The target was a bacterial glyoxalase/bleomycin resistance protein/dioxygenase.

Target sequence: MQDHLMTTNTILYCKEWEKTVGFYRDRLRLPVLFSTDWFVEFRLNAVSRLSIADEKRSSVKSCGGEGVTLALEVDDIETVWERSESAGLKPTAVRKHPWDARVFHLFDPEGHRMEIWQSSKHGAAQGPGTKQRDTAQ

Starting minibinder sequence: MIREDDYTIEVTAEKNADGTYTRPVRIYDRTGAEVLFGAYNNGSRDPNDREATAAAREAQLRALRLRLAR

Predicted starting complex, target first:
Amino acid sequence: MQDHLMTTNTILYCKEWEKTVGFYRDRLRLPVLFSTDWFVEFRLNAVSRLSIADEKRSSVKSCGGEGVTLALEVDDIETVWERSESAGLKPTAVRKHPWDARVFHLFDPEGHRMEIWQSSKHGAAQGPGTKQRDTAQ
Amino acid sequence: MIREDDYTIEVTAEKNADGTYTRPVRIYDRTGAEVLFGAYNNGSRDPNDREATAAAREAQLRALRLRLAR
Repeated sequence: MQDHLMTTNTILYCKEWEKTVGFYRDRLRLPVLFSTDWFVEFRLNAVSRLSIADEKRSSVKSCGGEGVTLALEVDDIETVWERSESAGLKPTAVRKHPWDARVFHLFDPEGHRMEIWQSSKHGAAQGPGTKQRDTAQ
Repeated sequence: MIREDDYTIEVTAEKNADGTYTRPVRIYDRTGAEVLFGAYNNGSRDPNDREATAAAREAQLRALRLRLAR
């Protein structure tokens, strides 16, 4: 399977559909690929999507955010944190884990936990002498 | 007898202010009534983008499947 997988799309079924769509579209400013009055599909990156469906118009019911964490690795956690705070998303403080990753959390209106994290080896390495440039393939 | 083509799906293209195209996708029943509507935009600037048109179609069909309890 793994070597045949093209893309992923996580579909979350929500009771608070309109508020949850607004969180991702208007406050996080994720690009909308496809929208209806009950189902909105967002682009996370070139191979990953996140979709929000109204449980009232769908065959699947909401879990109320239980048992789900959306873990999103970013290349500049400080910038993402500042934008999240400015957008009123109430991000937790950026904390350093024992594994040298930095992390903060958000919650969407349906109650899904989002973990925004950055590896110590990626992203916002600053100043001359970093080994991060020219690694894109 | 009613065939699997009792529904019609239509994809059109509308230019946005930023030069990208939104592709409305409508499904009509056999009476011509619109029963589903959605809008697709992947940032394409080509009104005749075949891949974007196909993706718009697939996105609406995906939404339809989720509504019908597959």

All structures and outcomes described here were predicted by computation, and none was tested at the bench.

## Step 1: R67Q

Checked in silico, R67Q looked like an upgrade and became the current lead. R67, on the binder's helix, had rested against target W38 while holding its positive charge near target R57. Neutral glutamine kept the W38 contact, so relief of charge repulsion probably explained the gain, which came even though binder A63 lost its own contact with W38.

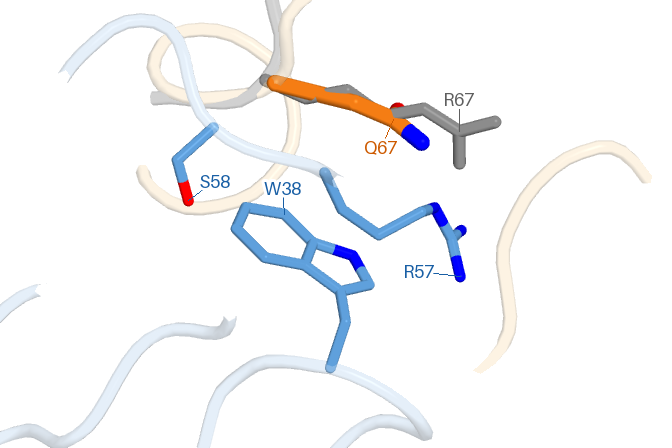
R67Q, with the old side chain in gray, the new one in orange, and target W38, R57 and S58 in blue. Here and below, any dashes link polar atoms that lie close in one sampled model; the discussion ignores those that don't recur across predictions.

## Step 2: A63Y

With A63Y, predicted affinity fell sharply below that of the current lead. Binder A63 had sat on the helix against target F39, whereas the tyrosine variant could not be placed reliably on the target. A long, rigid aromatic side chain was probably more than this space could hold.

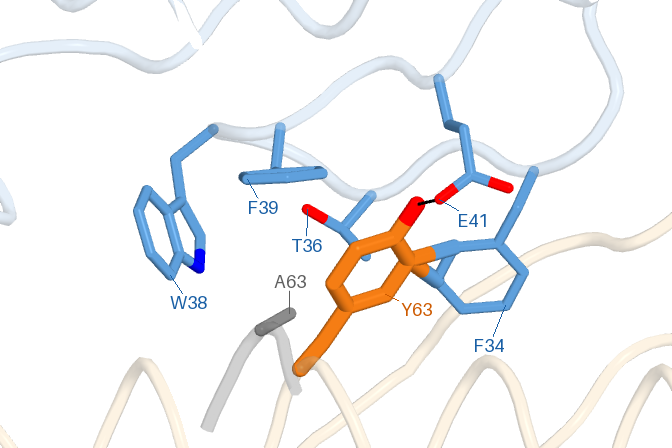
A63Y beside target F34, T36, W38, F39 and E41.

## Step 3: A39S

According to the model, A39S likely left binding unchanged, and it was not kept. Alanine and serine at this binder strand position both formed a backbone hydrogen bond with target S35. Such pairing uses main-chain atoms, which may explain why the side chain mattered little.

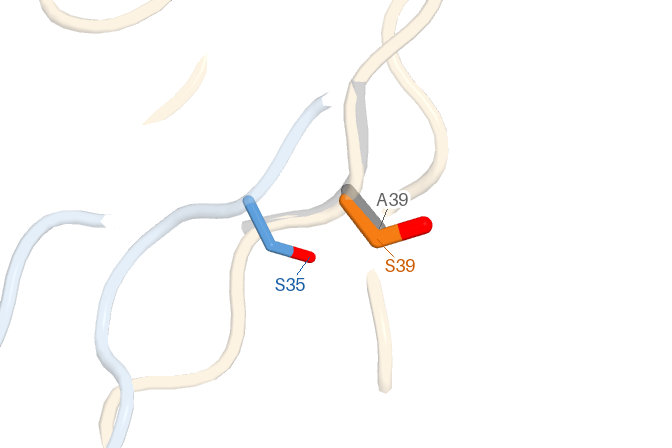
A39S beside target S35.

## Step 4: L66F

The sequence containing L66F was predicted to bind more loosely than the current lead. On the binder's helix, L66 had nestled against target I11 and F39 and made backbone hydrogen bonds to target S59. Phenylalanine kept the hydrophobic contacts but lost those bonds, suggesting that its ring held the backbone away from the target loop.

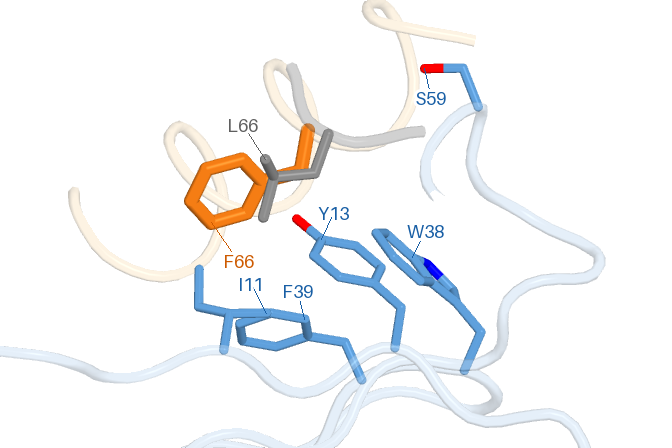
L66F among target I11, Y13, W38, F39 and S59.

## Step 5: F37V

In silico, F37V looked like a wash and was set aside. Binder F37, on the pairing strand, had only grazed target S35 and T36, and valine brushed these and target D37. Binder Q67 gained hydrogen bonds to target W38 and R57, a reminder that extra modelled contacts need not improve a design.

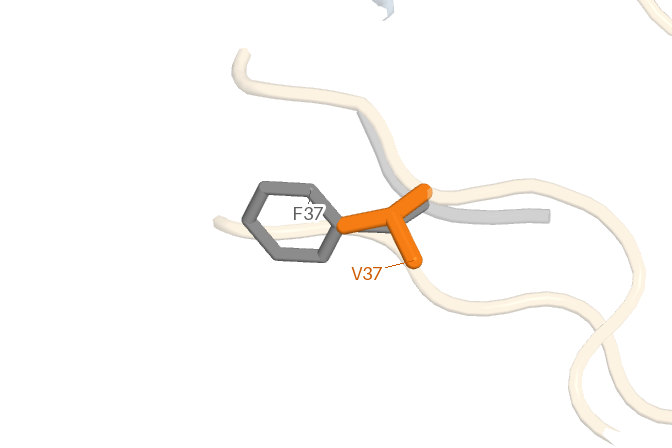
F37V, with no target residue close enough to be drawn.

## Step 6: A56Q and R62K

With A56Q and R62K together, expected affinity dropped steeply. On the binder's helix, A56 had scarcely reached target F34, while R62 had formed a salt bridge with target E41, close to the positive target R49. The variant had no dependable bound structure. Lysine may have lacked arginine's reach, or glutamine may have crowded the interface, but the effects could not be separated.

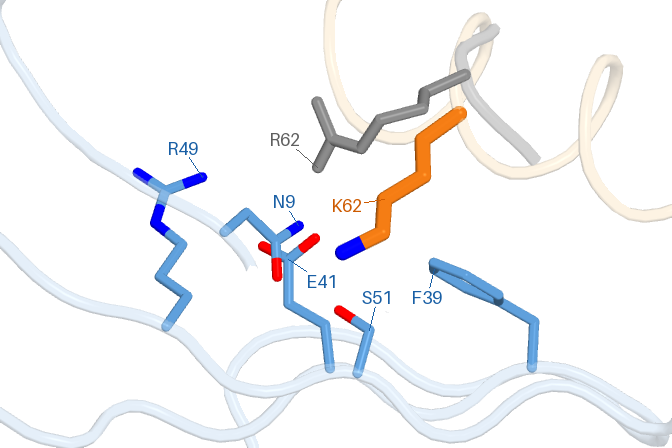
R62K overlaid on the earlier design's pose, near target N9, F39, E41, R49 and S51.

## Step 7: N42Q

The model indicated that N42Q likely weakened binding greatly. N42, in a binder loop, had made only glancing contact with target L33, yet lengthening it by a methylene group left no convincing complex. The contacts did not explain so large a loss.

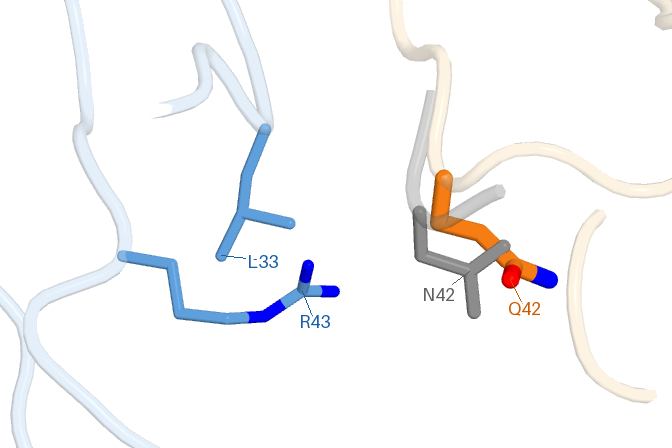
N42Q near target L33 and R43.

## Step 8: A63I

The sequence containing A63I was predicted to bind about as tightly as the current lead, which stayed in place. Where alanine had met only target F39, isoleucine also reached target F34, T36 and W38. Binder Q67 traded its packing against W38 for hydrogen bonds to target W38 and R57, and binder R70 settled against R57. This helix position evidently had room for a branched aliphatic side chain, though without net benefit.

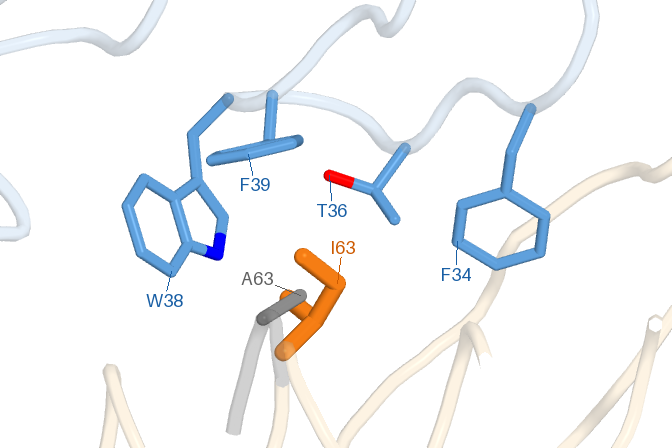
A63I among target F34, T36, W38 and F39.

## Step 9: G38R

Checked computationally, G38R looked like a major downgrade. G38, on the binder's strand, had lain lightly alongside target F34, S35 and T36, and with arginine no reliable binding arrangement emerged. Glycine has no side chain, so it may have allowed a close approach that a bulky residue blocked.

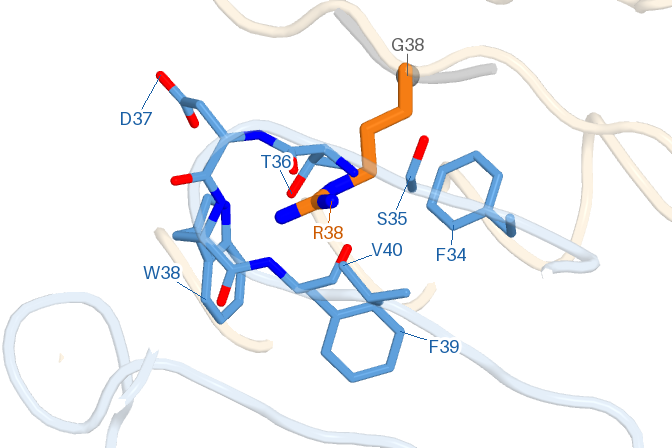
G38R overlaid on the earlier design's pose, alongside target residues F34 through V40.

## Step 10: Y40V

With Y40V, affinity was predicted to decrease severely. Y40 had extended from the binder's strand to cover target L33 and F34, but the valine variant's position on the target was uncertain. Although valine suits strands, it was probably too short to replace the ring on this hydrophobic patch.

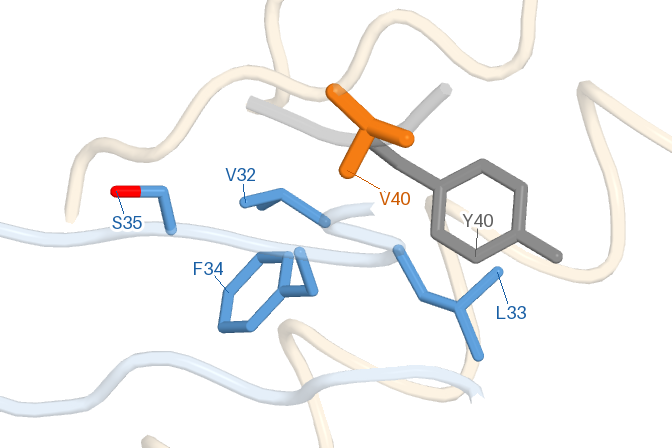
Y40V beside target V32, L33, F34 and S35.

## Step 11: N42D and L66V

By the model's account, N42D with L66V likely made no real difference, and the pair was not adopted. Binder D42 skimmed target L33, as asparagine had. Binder V66 exchanged target I11 for Y13 and W38 while retaining F39 and the hydrogen bonds to S59, and binder A63 regained target W38. Both substitutions seemed tolerated, although opposing effects could have cancelled.

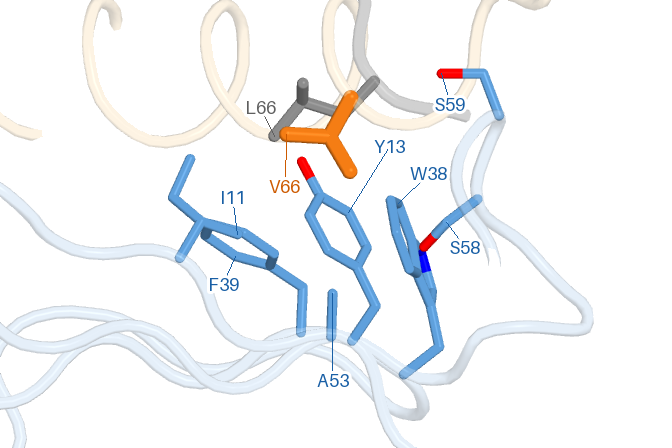
L66V among target I11, Y13, W38, F39 and S59.

## Step 12: A39L and N41S

The sequence containing A39L and N41S bound with much the same computed tightness, so neither was carried forward. These binder strand positions kept their backbone hydrogen bonds to target S35 and L33, respectively, again suggesting a mainly backbone role. Elsewhere, binder Q67 gained a hydrogen bond to target R57, and binder R70 leaned on target S59.

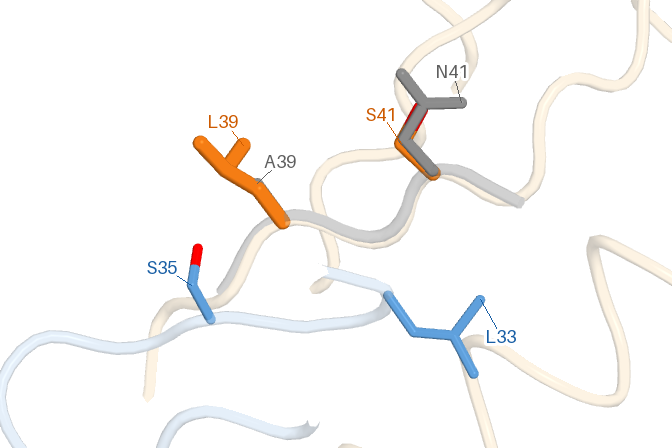
A39L and N41S opposite target L33 and S35.

## Step 13: N42P

In silico, N42P looked like a downgrade. Asparagine had brushed target L33, and proline made similarly faint contact with target L33 and R43, which offered little explanation. Proline restricts backbone angles and lacks an amide hydrogen, so it may have strained the binder loop leaving the paired strand.

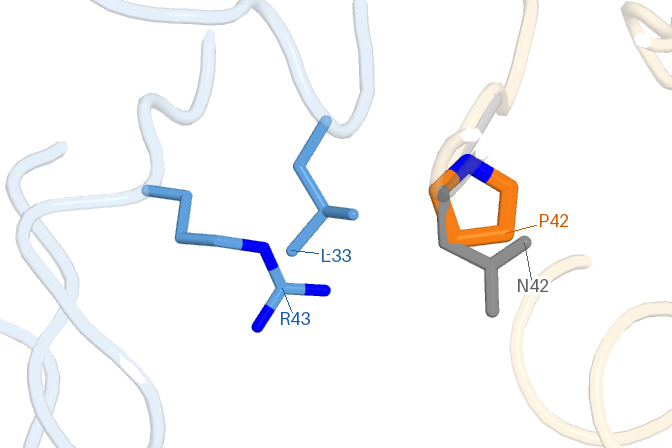
N42P near target L33 and R43.

## Step 14: G38L and N41Y

With G38L and N41Y, modelled affinity fell far below that of the current lead. Binder G38 had skirted target F34 to T36, and binder N41 had paired with the backbone of target L33, but the variant gave no trustworthy complex. Crowding at position 38 would fit the G38R result, although the tyrosine could also have been responsible.

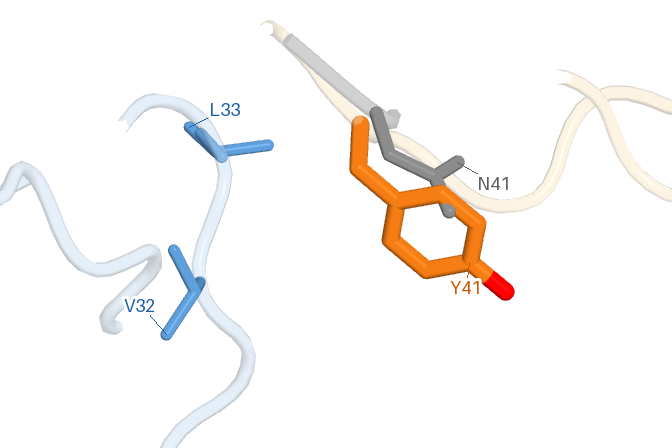
N41Y overlaid on the earlier design's pose, near target V32 and L33.

## Step 15: L66V and A69G

From what the model showed, L66V with A69G likely enhanced binding, and both joined R67Q in the current lead. Binder position 66 shifted from target I11 and F39 to Y13, W38 and S58, keeping its hydrogen bonds to target S59. In the binder loop beyond the helix, A69 had made no consistent contact, whereas G69 formed a backbone hydrogen bond to S59. Binder A63 also regained target W38, and binder Q67 hydrogen-bonded to target R57.

Glycine's flexibility may have let the chain turn toward S59. Neither substitution was tried alone, however, so the credit belonged to the pair.

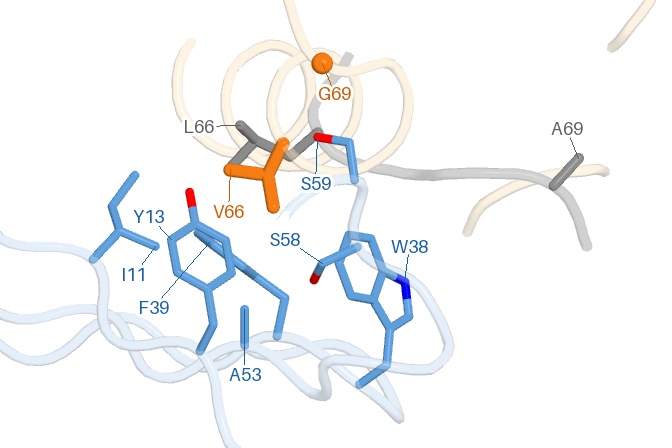
L66V and A69G near target I11, Y13, W38, F39, S58 and S59.

## Step 16: F37W and A59R

The sequence containing F37W and A59R was predicted to bind far more loosely than the current lead. Binder W37 remained peripheral, grazing target S35, T36 and now D37. On the helix, R59 kept alanine's contact with target F34 and formed a salt bridge with target E41, near the positive target R49. Meanwhile, binder R62 lost its bridge to E41 and its proximity to R49, and binder A63 lost target F39. The new arginine may have displaced an existing partner, though a contribution from tryptophan could not be excluded.

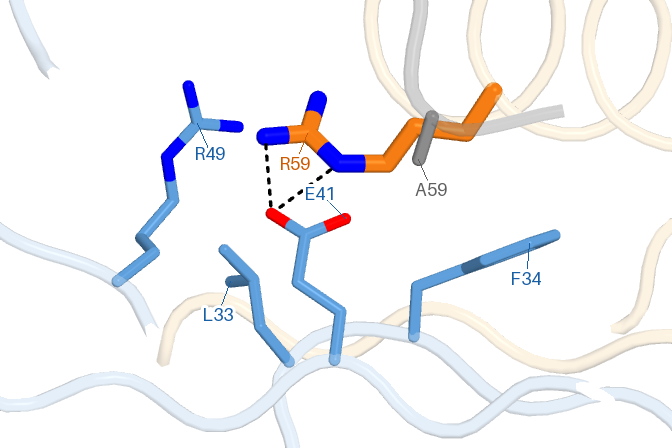
A59R near target L33, F34, E41 and R49.

## Step 17: Q60A

Checked in silico, Q60A looked like an improvement and was added to the current lead. Both glutamine and alanine at this binder position lay against target F34, and binder Q67 lost its hydrogen bond to target R57, so the contacts did not account for the gain. Alanine favors helices, and its small nonpolar side chain may have suited the aromatic neighbor better.

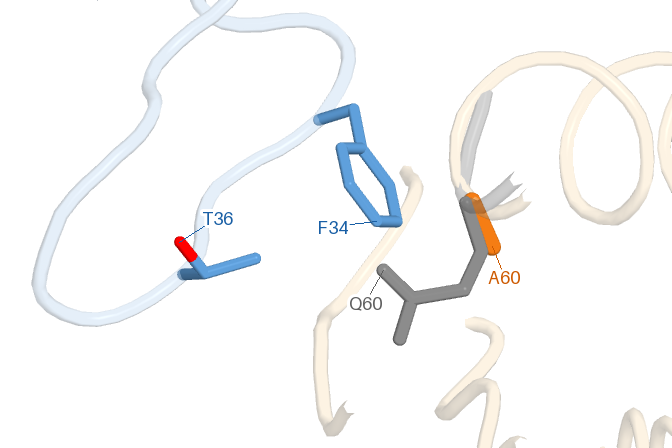
Q60A beside target F34 and T36.

## The resulting design

The best design carried Q60A, L66V, R67Q and A69G. It was predicted to bind far better than the starting minibinder, with a confidently modelled interface.

Final sequence: MIREDDYTIEVTAEKNADGTYTRPVRIYDRTGAEVLFGAYNNGSRDPNDREATAAAREAALRALRVQLGR

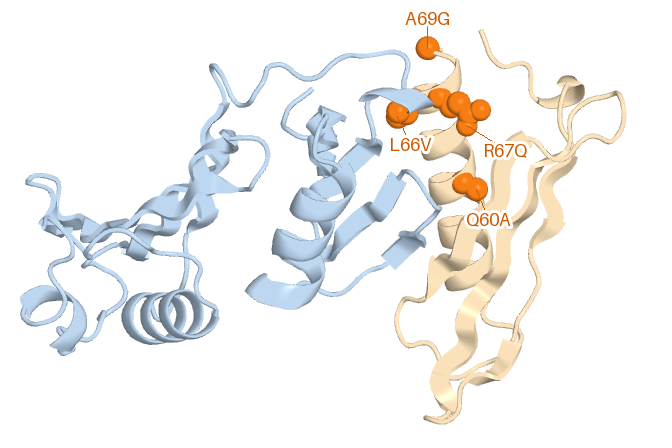
The whole final complex, with the target in pale blue, the binder in pale orange, and side chains that differ from the start as orange spheres.

## What this target wanted from a binder

The predictions favored a binder strand paired with target S35 and L33 through the backbone of positions 39 and 41, where some side-chain variation was tolerated. They also favored glycine at 38 and a large aromatic residue at 40 to cover target L33 and F34. Binder V25, A59 and A60 completed the nonpolar surroundings of F34.

Along the binder's helix, the favored arrangement had arginine at 62 bridging to target E41, alanine at 63 against target W38 and F39 (isoleucine was tolerated), and neutral glutamine at 67 against W38. Valine at 66, which met target Y13, W38 and F39 in the final complex, was favored together with glycine at 69, both making backbone hydrogen bonds to target S59.

The predictions argued against aromatic rings at binder positions 63 and 66, bulk at 38, a short side chain at 40, glutamine or proline at 42, and a positive charge at 67 near target R57. The pairs A56Q with R62K and F37W with A59R also fared badly, suggesting that the salt bridge from binder R62 to target E41 was best left undisturbed.